Student: How does a small protein grip a site made largely of β-strand, where backbone hydrogen-bonding groups lie among greasy and charged side chains?

Tutor: It has to pair with the backbone while giving those side chains suitable neighbors. Here the site belongs to a thioesterase domain-containing protein from Microbotryum. All the structures we discuss are computed, and the binding verdicts come from their modelled interfaces, not from measurement.

Student: The target sequence is MTAIVPYGVVYPEKYHADRKAATEIATQLGFKEETFIEVTVQWGDQDPNVHLNNAMYYKYLEAGRGAYVRSITRKLDAPTAKAINQGAQGRGLVVGQVMNRFERPVYAPDHLLIAHRATQVAKKKFVLTSVIVSFDQRARVCSGEAIMVGFDYDNHKGAELPNGLYPLIEREISDAAQTIAAAQGSKAKL

The starting minibinder, our first template, is MNIEVFYENGFYYVQATIEYYSSKGYLVTDFAERKSIDKEEVPKIVEEIIEYFEKILEEEEEQ

Here is the predicted structure of the unmutated complex.
Amino acid sequence: MTAIVPYGVVYPEKYHADRKAATEIATQLGFKEETFIEVTVQWGDQDPNVHLNNAMYYKYLEAGRGAYVRSITRKLDAPTAKAINQGAQGRGLVVGQVMNRFERPVYAPDHLLIAHRATQVAKKKFVLTSVIVSFDQRARVCSGEAIMVGFDYDNHKGAELPNGLYPLIEREISDAAQTIAAAQGSKAKL
Amino acid sequence: MNIEVFYENGFYYVQATIEYYSSKGYLVTDFAERKSIDKEEVPKIVEEIIEYFEKILEEEEEQ
């Protein structure tokens, strides 16, 4: 049975093949599919230079960070998760630093896979590493990092990470390391 | 190089962008953002971001 596609699309199998390839690229780099988001690049997202507007990349990465944080905080008690995800009161997180590299231009039409994972953790902060994978190019088009900082919204100052988050992030880092090692071991065996 | 400093919701933001061609010929944009609750950190943050971008440019020229 052929999948239902938008009017005028002839090759639904190409979309699914591209999605599979993009997913494989991200998962082999240690990113978890449950934290991915997918964005459709629309004609209006391009600037006058006929490639994706850089401001849209920032927005996609921000959305992906939100999805990552929501995914991992489901494993925390409900009040802690709420404080983190609302970012308005109590002990939460702020994005203290972001560094992104947009390595290849992206053009409509395309789909982008946005992924984040933790790579370092300390008592007061952790680092999220990110990638954007283009379906059309079957390649990474963006890499980046964000430093997530524990924050006390009530006193407007830095703080330790919310309770339970540090050991949770440690597990996420360990899981990713095992996935990367397994992927590399398979390639080395060949 | 473009650097913007602004204050919003209790934070000082420093946002910066640089564009250059990579050694592979692609137009690359690097973005950096730092925020701080201390305005006295802003000059140091600006200096650190400039040094970061300069290091990237030097590495690309060496390739």

How do they meet?

Tutor: The binder's third strand pairs with the target's backbone at Gly96, Val98, Asn100 and Phe102. One end lies near target Arg101 and Arg104, the other near target Phe151 and His156.

Student: The first step substitutes binder Tyr26 to Phe and Ile37 to Asn. Does binding drop?

Tutor: Yes, it is predicted to drop. Tyr26 rests on target Arg104, and Ile37 on target Phe151, His156 and Lys157. The variant has no reliable pose. Polar Asn may suit that ring-lined patch poorly, but the substitutions are not tested separately.

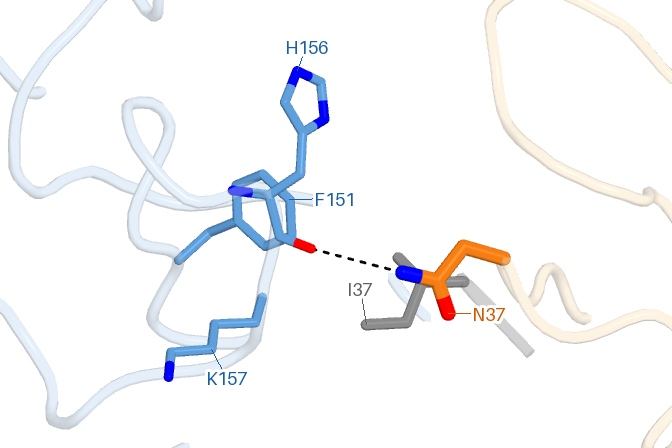
Ile37 to Asn near target Phe151, His156 and Lys157, with the old side chain gray, the new one orange and target residues blue. Each close-up shows one of several predicted models, with close polar atoms joined by dashes; a bond that most other predictions lack is treated as absent in the text.

Student: Does Gly10 to Met damage binding?

Tutor: It does; predicted binding suffers badly. In the template, this loop glycine hydrogen-bonds through its backbone to target His156. The variant cannot be placed with confidence, so the cause stays unclear.

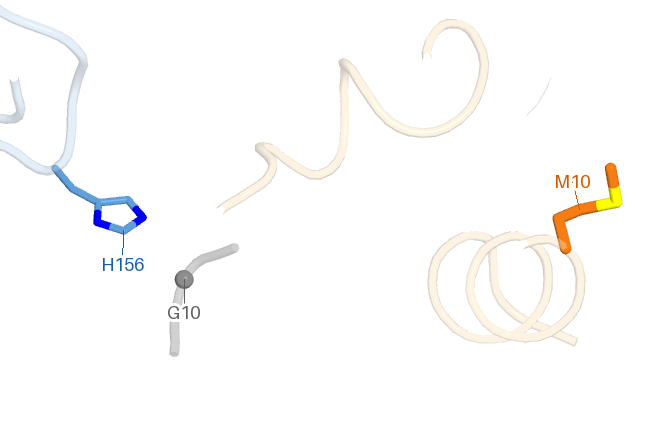
Gly10 to Met beside target His156, with the variant laid onto the earlier pose.

Student: Is Glu33 to Asn an improvement or a regression?

Tutor: A large predicted regression. Glu33, in the third strand, pairs backbone to backbone with target Val98, and the variant finds no dependable pose. Asn generally favors strands less, which might contribute, though a backbone contact alone doesn't explain it.

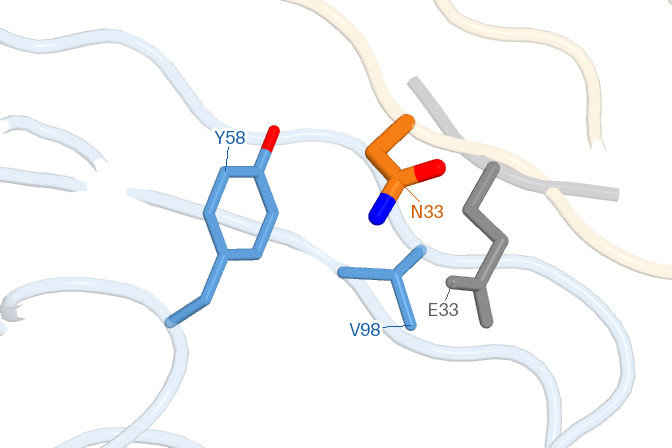
Glu33 to Asn near target Tyr58 and Val98.

Student: How does Ile37 to Leu compare with the template?

Tutor: It is predicted to outperform it, and becomes the new template. From its loop, Leu still packs against target Phe151 and His156 but leaves Lys157. Since it gains no partner, I infer that its different branching fits the rings better.

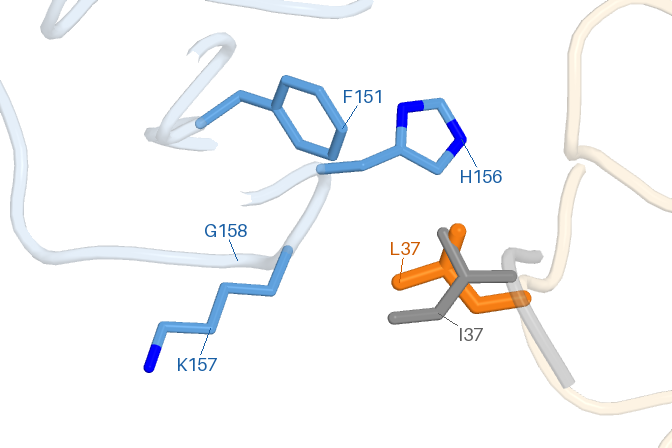
Ile37 to Leu beside target Phe151, His156 and Lys157.

Student: With Glu19 to Ser, Asp30 to Glu and Ile56 to Gln together, does binding fall?

Tutor: No, it climbs in the prediction, and all three carry forward. Glu19 grazes target Asn54, while Ser has no lasting contact. Glu30 keeps Asp's packing and salt bridge with target Arg101, which helix position 56 only brushes before and after. Binder Glu60 regains a salt bridge to that arginine, although binder Lys24 comes near the like-charged target Arg104. Glu30's longer reach may help, but no substitution can claim the credit alone.

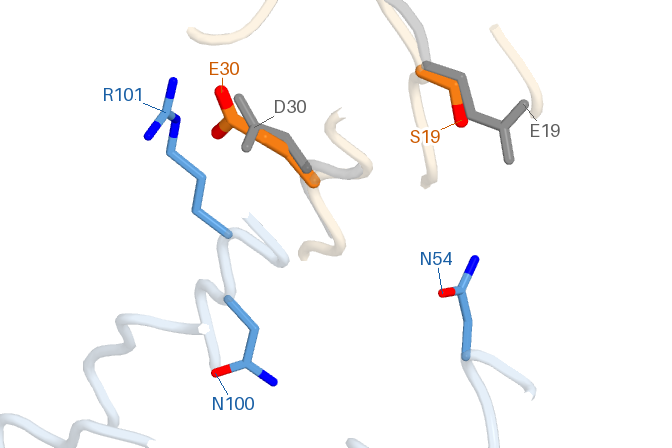
Asp30 to Glu and Glu19 to Ser near target Asn54, Asn100 and Arg101.

Student: Do Arg34 to Ile and Lys35 to Ile harm binding?

Tutor: They don't; modelled binding improves, and both join the template. Ile34 packs on target Gln97, without Arg's hydrogen bond. Ile35 gives up Lys's packing and hydrogen bond at target Val95, but keeps the backbone pairing with target Gly96 and packs against it. Binder Lys24 also leaves target Arg104. Isoleucine's β-branched side chain favors strands, so the pair may steady this edge.

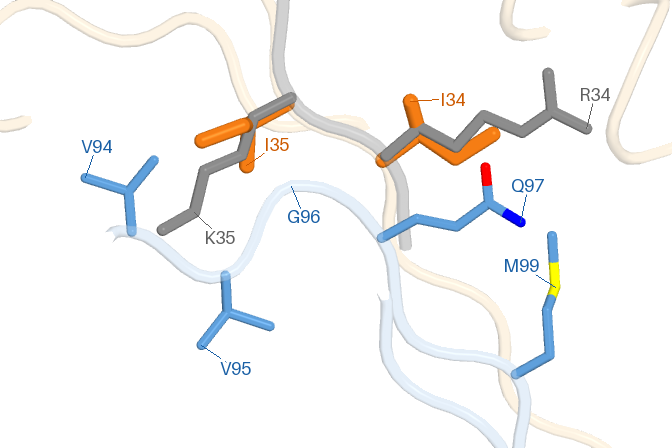
Arg34 to Ile and Lys35 to Ile along target Val95, Gly96 and Gln97.

Student: Are Phe31 to Leu and Tyr52 to Phe a gain or a loss?

Tutor: A large loss, as computed. Phe31, mid-strand, packs against target Tyr58, Val98 and Phe102. Leu keeps the backbone pairing with target Asn100 but packs only on Tyr58. Helix position 52 touches target Met99 either way. The smaller Leu probably underfills a hydrophobic patch, though the lost hydroxyl at 52 could matter too.

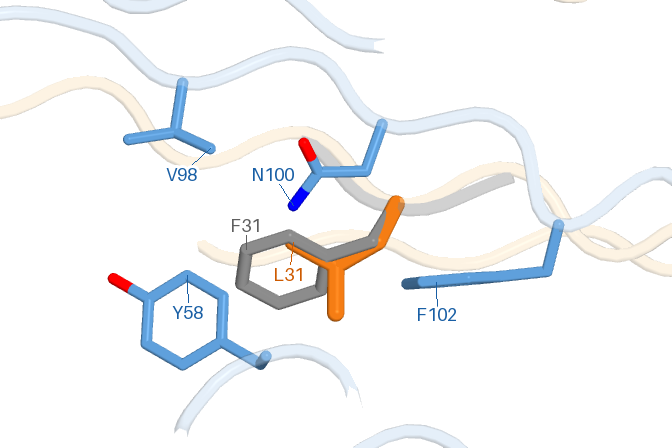
Phe31 to Leu among target Tyr58, Val98 and Phe102.

Student: How do Phe11 to Trp, Ala32 to Met and Glu33 to Gln fare together?

Tutor: They are expected to underperform the template. In the second strand, Trp11 keeps Phe's contacts with target Val94 and Phe151 but loses His156. Met32, like Ala, touches target Met99. In this template Glu33 packs on and hydrogen-bonds to target Tyr58, and Gln does neither. Binder Gly10 also loses target His156, and binder Phe31 loses target Phe102. This step cannot divide the blame.

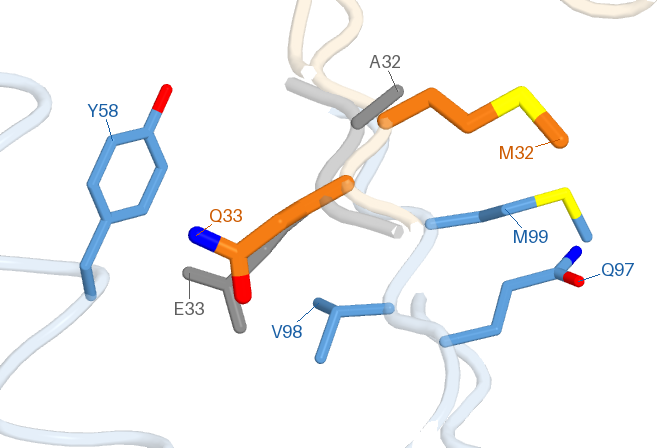
Glu33 to Gln and Ala32 to Met near target Tyr58, Val98 and Met99.

Student: With Phe11 to Trp alone, does binding drop?

Tutor: No, predicted binding holds steady, and the template stays. Trp again covers target Val94 and Phe151. The links from binder positions 10 and 11 to target His156 go, as does binder Phe31's contact with target Val98. Perhaps the broader ring compensates. The previous loss therefore seems to involve the other substitutions.

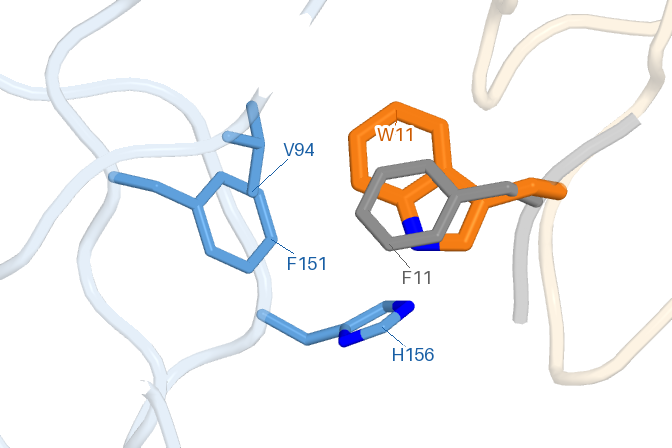
Phe11 to Trp beside target Val94, Phe151 and His156.

Student: Does Ile35 to Trp hurt binding?

Tutor: It does, severely, in the prediction. Trp keeps Ile's contacts with target Gly96, adds packing on target Val94 and Val95, and hydrogen-bonds to the Val95 backbone. These contacts don't explain the loss. The bulky ring may strain the strand pairing, so touching more need not mean fitting better.

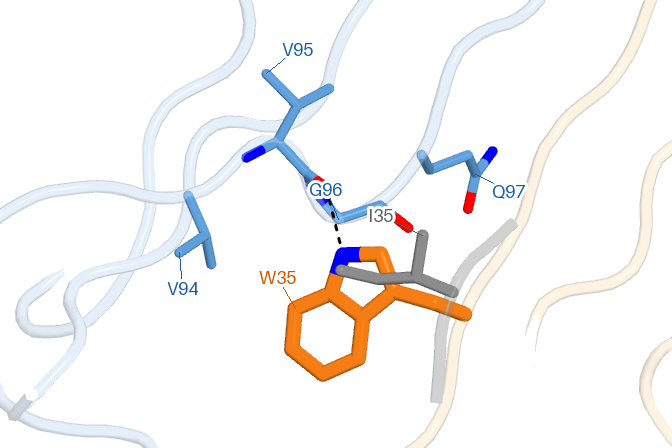
Ile35 to Trp near target Val94, Val95 and Gly96.

Student: Do Tyr26 to Arg and Ala32 to Ile improve on the template or fall behind?

Tutor: They fall far behind in the model. Tyr26 lies against target Arg104 and Pro105, whereas Arg puts a positive charge near Arg104. Ile32 still touches target Met99. Along the strand, binder Val28, Thr29 and Phe31 lose packing on target Glu103, Asn54 and Val98, respectively. Repulsion is a plausible cause, though the larger Ile32 may contribute.

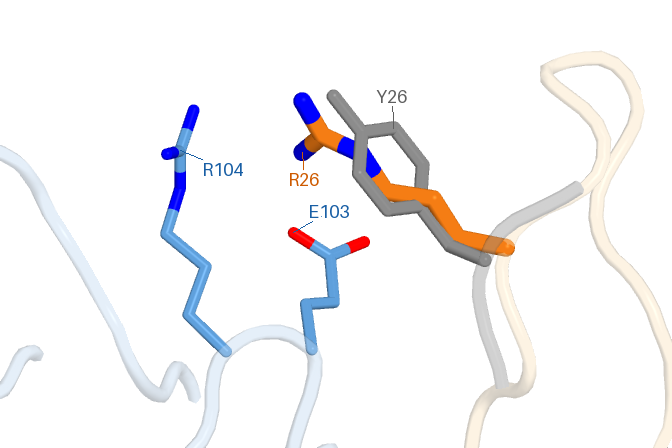
Tyr26 to Arg near target Glu103 and Arg104, with the old binder laid onto the new pose.

Student: What is the effect of Glu30 to Trp with Ile34 to Leu?

Tutor: The variant is predicted to trail the template. Trp30 packs on target Asn100 and Arg101 but cannot form Glu's salt bridge. Leu34 still touches target Gln97. The missing charge pair could be responsible, as could Leu's weaker preference for strands.

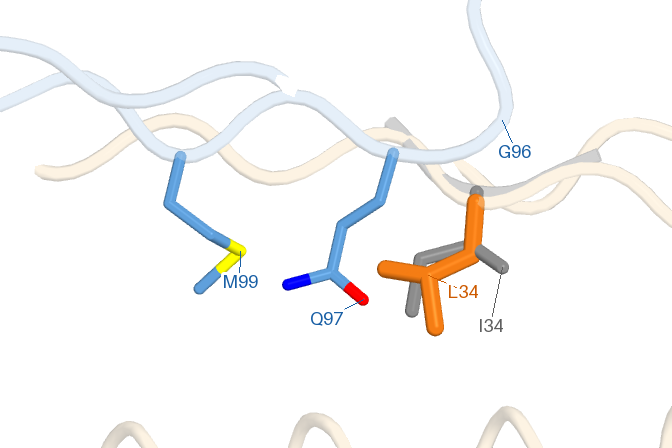
Ile34 to Leu near target Gly96, Gln97 and Met99.

Student: With Ser19 to Glu, Glu30 to Asp and Glu33 to Gln, does binding weaken?

Tutor: Yes, computed binding weakens. Glu19 restores only a glancing touch on target Asn54. Asp30 now just skims target Asn100 and Arg101, without the salt bridge it makes in the starting design. Gln33 again loses target Tyr58, and binder Phe31 loses target Phe102. Either lost polar contact might matter.

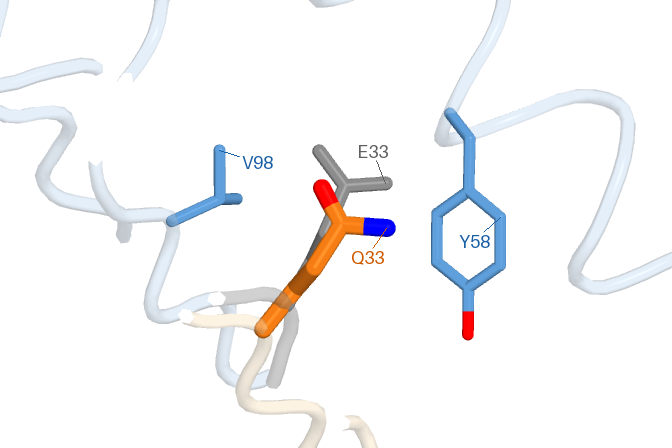
Glu33 to Gln beside target Tyr58 and Val98.

Student: Do Phe11 to Tyr and Tyr26 to Arg damage binding?

Tutor: They do; expected binding suffers greatly, and no trustworthy pose emerges. The template has Phe11 on target Val94, Phe151 and His156, and Tyr26 on target Arg104 and Pro105. Arg26 could be repelled again, while Tyr11 may bring a hydroxyl into mostly nonpolar surroundings.

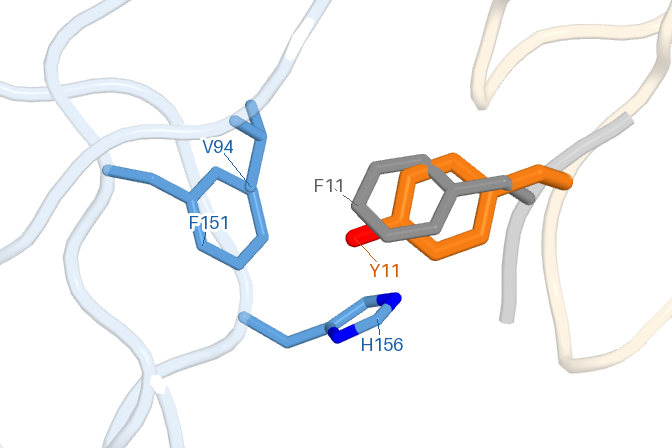
Phe11 to Tyr near target Val94, Phe151 and His156.

Student: Is Phe11 to Tyr with Tyr52 to Leu an advance or a setback?

Tutor: A large predicted setback. Tyr11 keeps only target Phe151, while Leu52 still touches target Met99. Binder Gly10 loses its bond to target His156, and binder Ile35 its packing on target Gly96. Since the larger Trp is tolerated at 11, I suspect the hydroxyl more than size, but removing the ring at 52 may also cost.

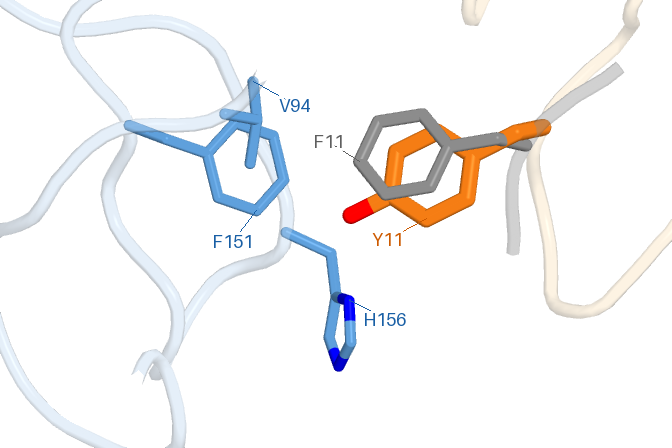
Phe11 to Tyr beside target Val94, Phe151 and His156.

Student: How does Ala32 to Met do by itself?

Tutor: It is predicted to underperform the template. Both side chains pack on target Met99, so the contacts offer no explanation. Space may be tight there, which would fit the losses in the earlier variants containing Met32 or Ile32.

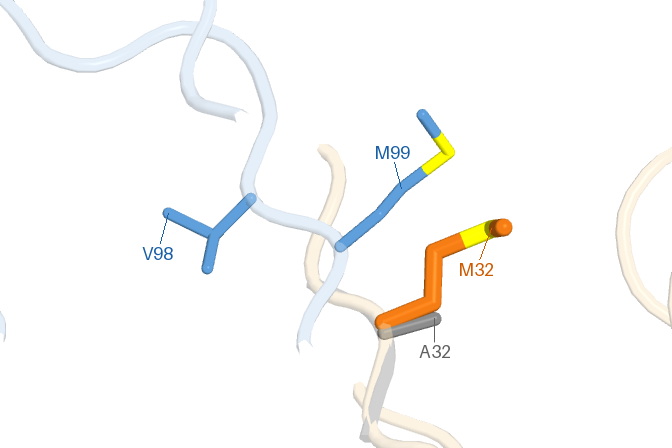
Ala32 to Met near target Val98 and Met99.

Student: With Phe11 to Glu and Glu33 to Asp, does binding decline?

Tutor: Yes, steeply, by prediction. Glu11 abandons target Val94 and Phe151 and only grazes His156. Asp33 keeps the hydrogen bond to target Tyr58 and the pairing with Val98, but no longer packs on Tyr58. Binder Gly10, Ile35 and Leu37 lose contacts too. A charge on the hydrophobic patch probably loosens this end, though the shorter Asp may share the blame.

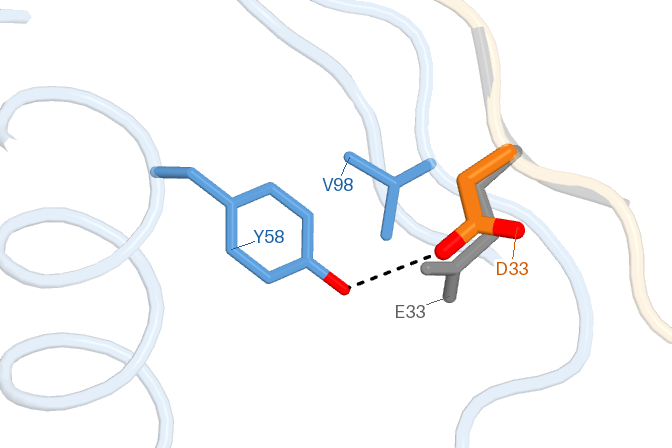
Glu33 to Asp beside target Tyr58 and Val98.

Student: Does Gly10 to Tyr impair binding?

Tutor: It doesn't; predicted binding is stable, and the template stays. Tyr packs on target His156 in place of glycine's backbone hydrogen bond, while binder Phe11 and Leu37 lose that histidine. This may be an even trade. Glycine thus looks replaceable here, despite the loss with Met on the starting template.

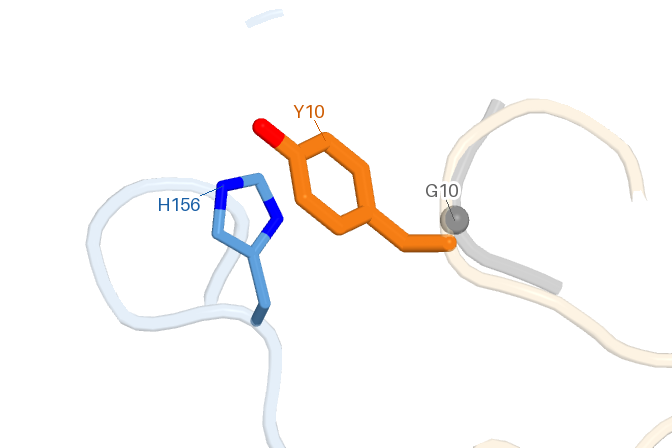
Gly10 to Tyr beside target His156.

Student: Which design comes out best overall?

Tutor: The template carrying Glu19 to Ser, Asp30 to Glu, Arg34 to Ile, Lys35 to Ile, Ile37 to Leu and Ile56 to Gln. It has a confidently modelled interface and is predicted to bind far better than the start.

Its sequence is MNIEVFYENGFYYVQATISYYSSKGYLVTEFAEIISLDKEEVPKIVEEIIEYFEKQLEEEEEQ

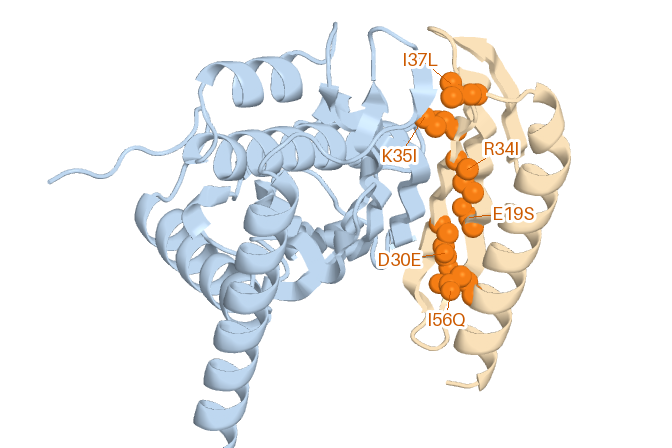
The final complex, with the target pale blue, the binder pale orange and side chains that differ from the start as orange spheres.

Student: So what does this target want from a binder?

Tutor: The predictions favor a strand paired along target Gly96 to Phe102, with a small Ala at binder position 32 and Ile at 34 and 35. For packing, they favor Phe31 against target Tyr58, Val98 and Phe102, Phe or Trp at 11 against target Val94 and Phe151, and Leu37 against target Phe151 and His156. They also favor Glu30 facing target Arg101, Glu33 reaching target Tyr58, and Tyr26 lying on target Arg104, although several of these preferences rest on combined substitutions.

They argue against Met at 32, Trp at 35 and Asn at 33. Less certainly, they discourage polar groups at 11 or 37, a smaller side chain at 31, and positive charge facing target Arg104.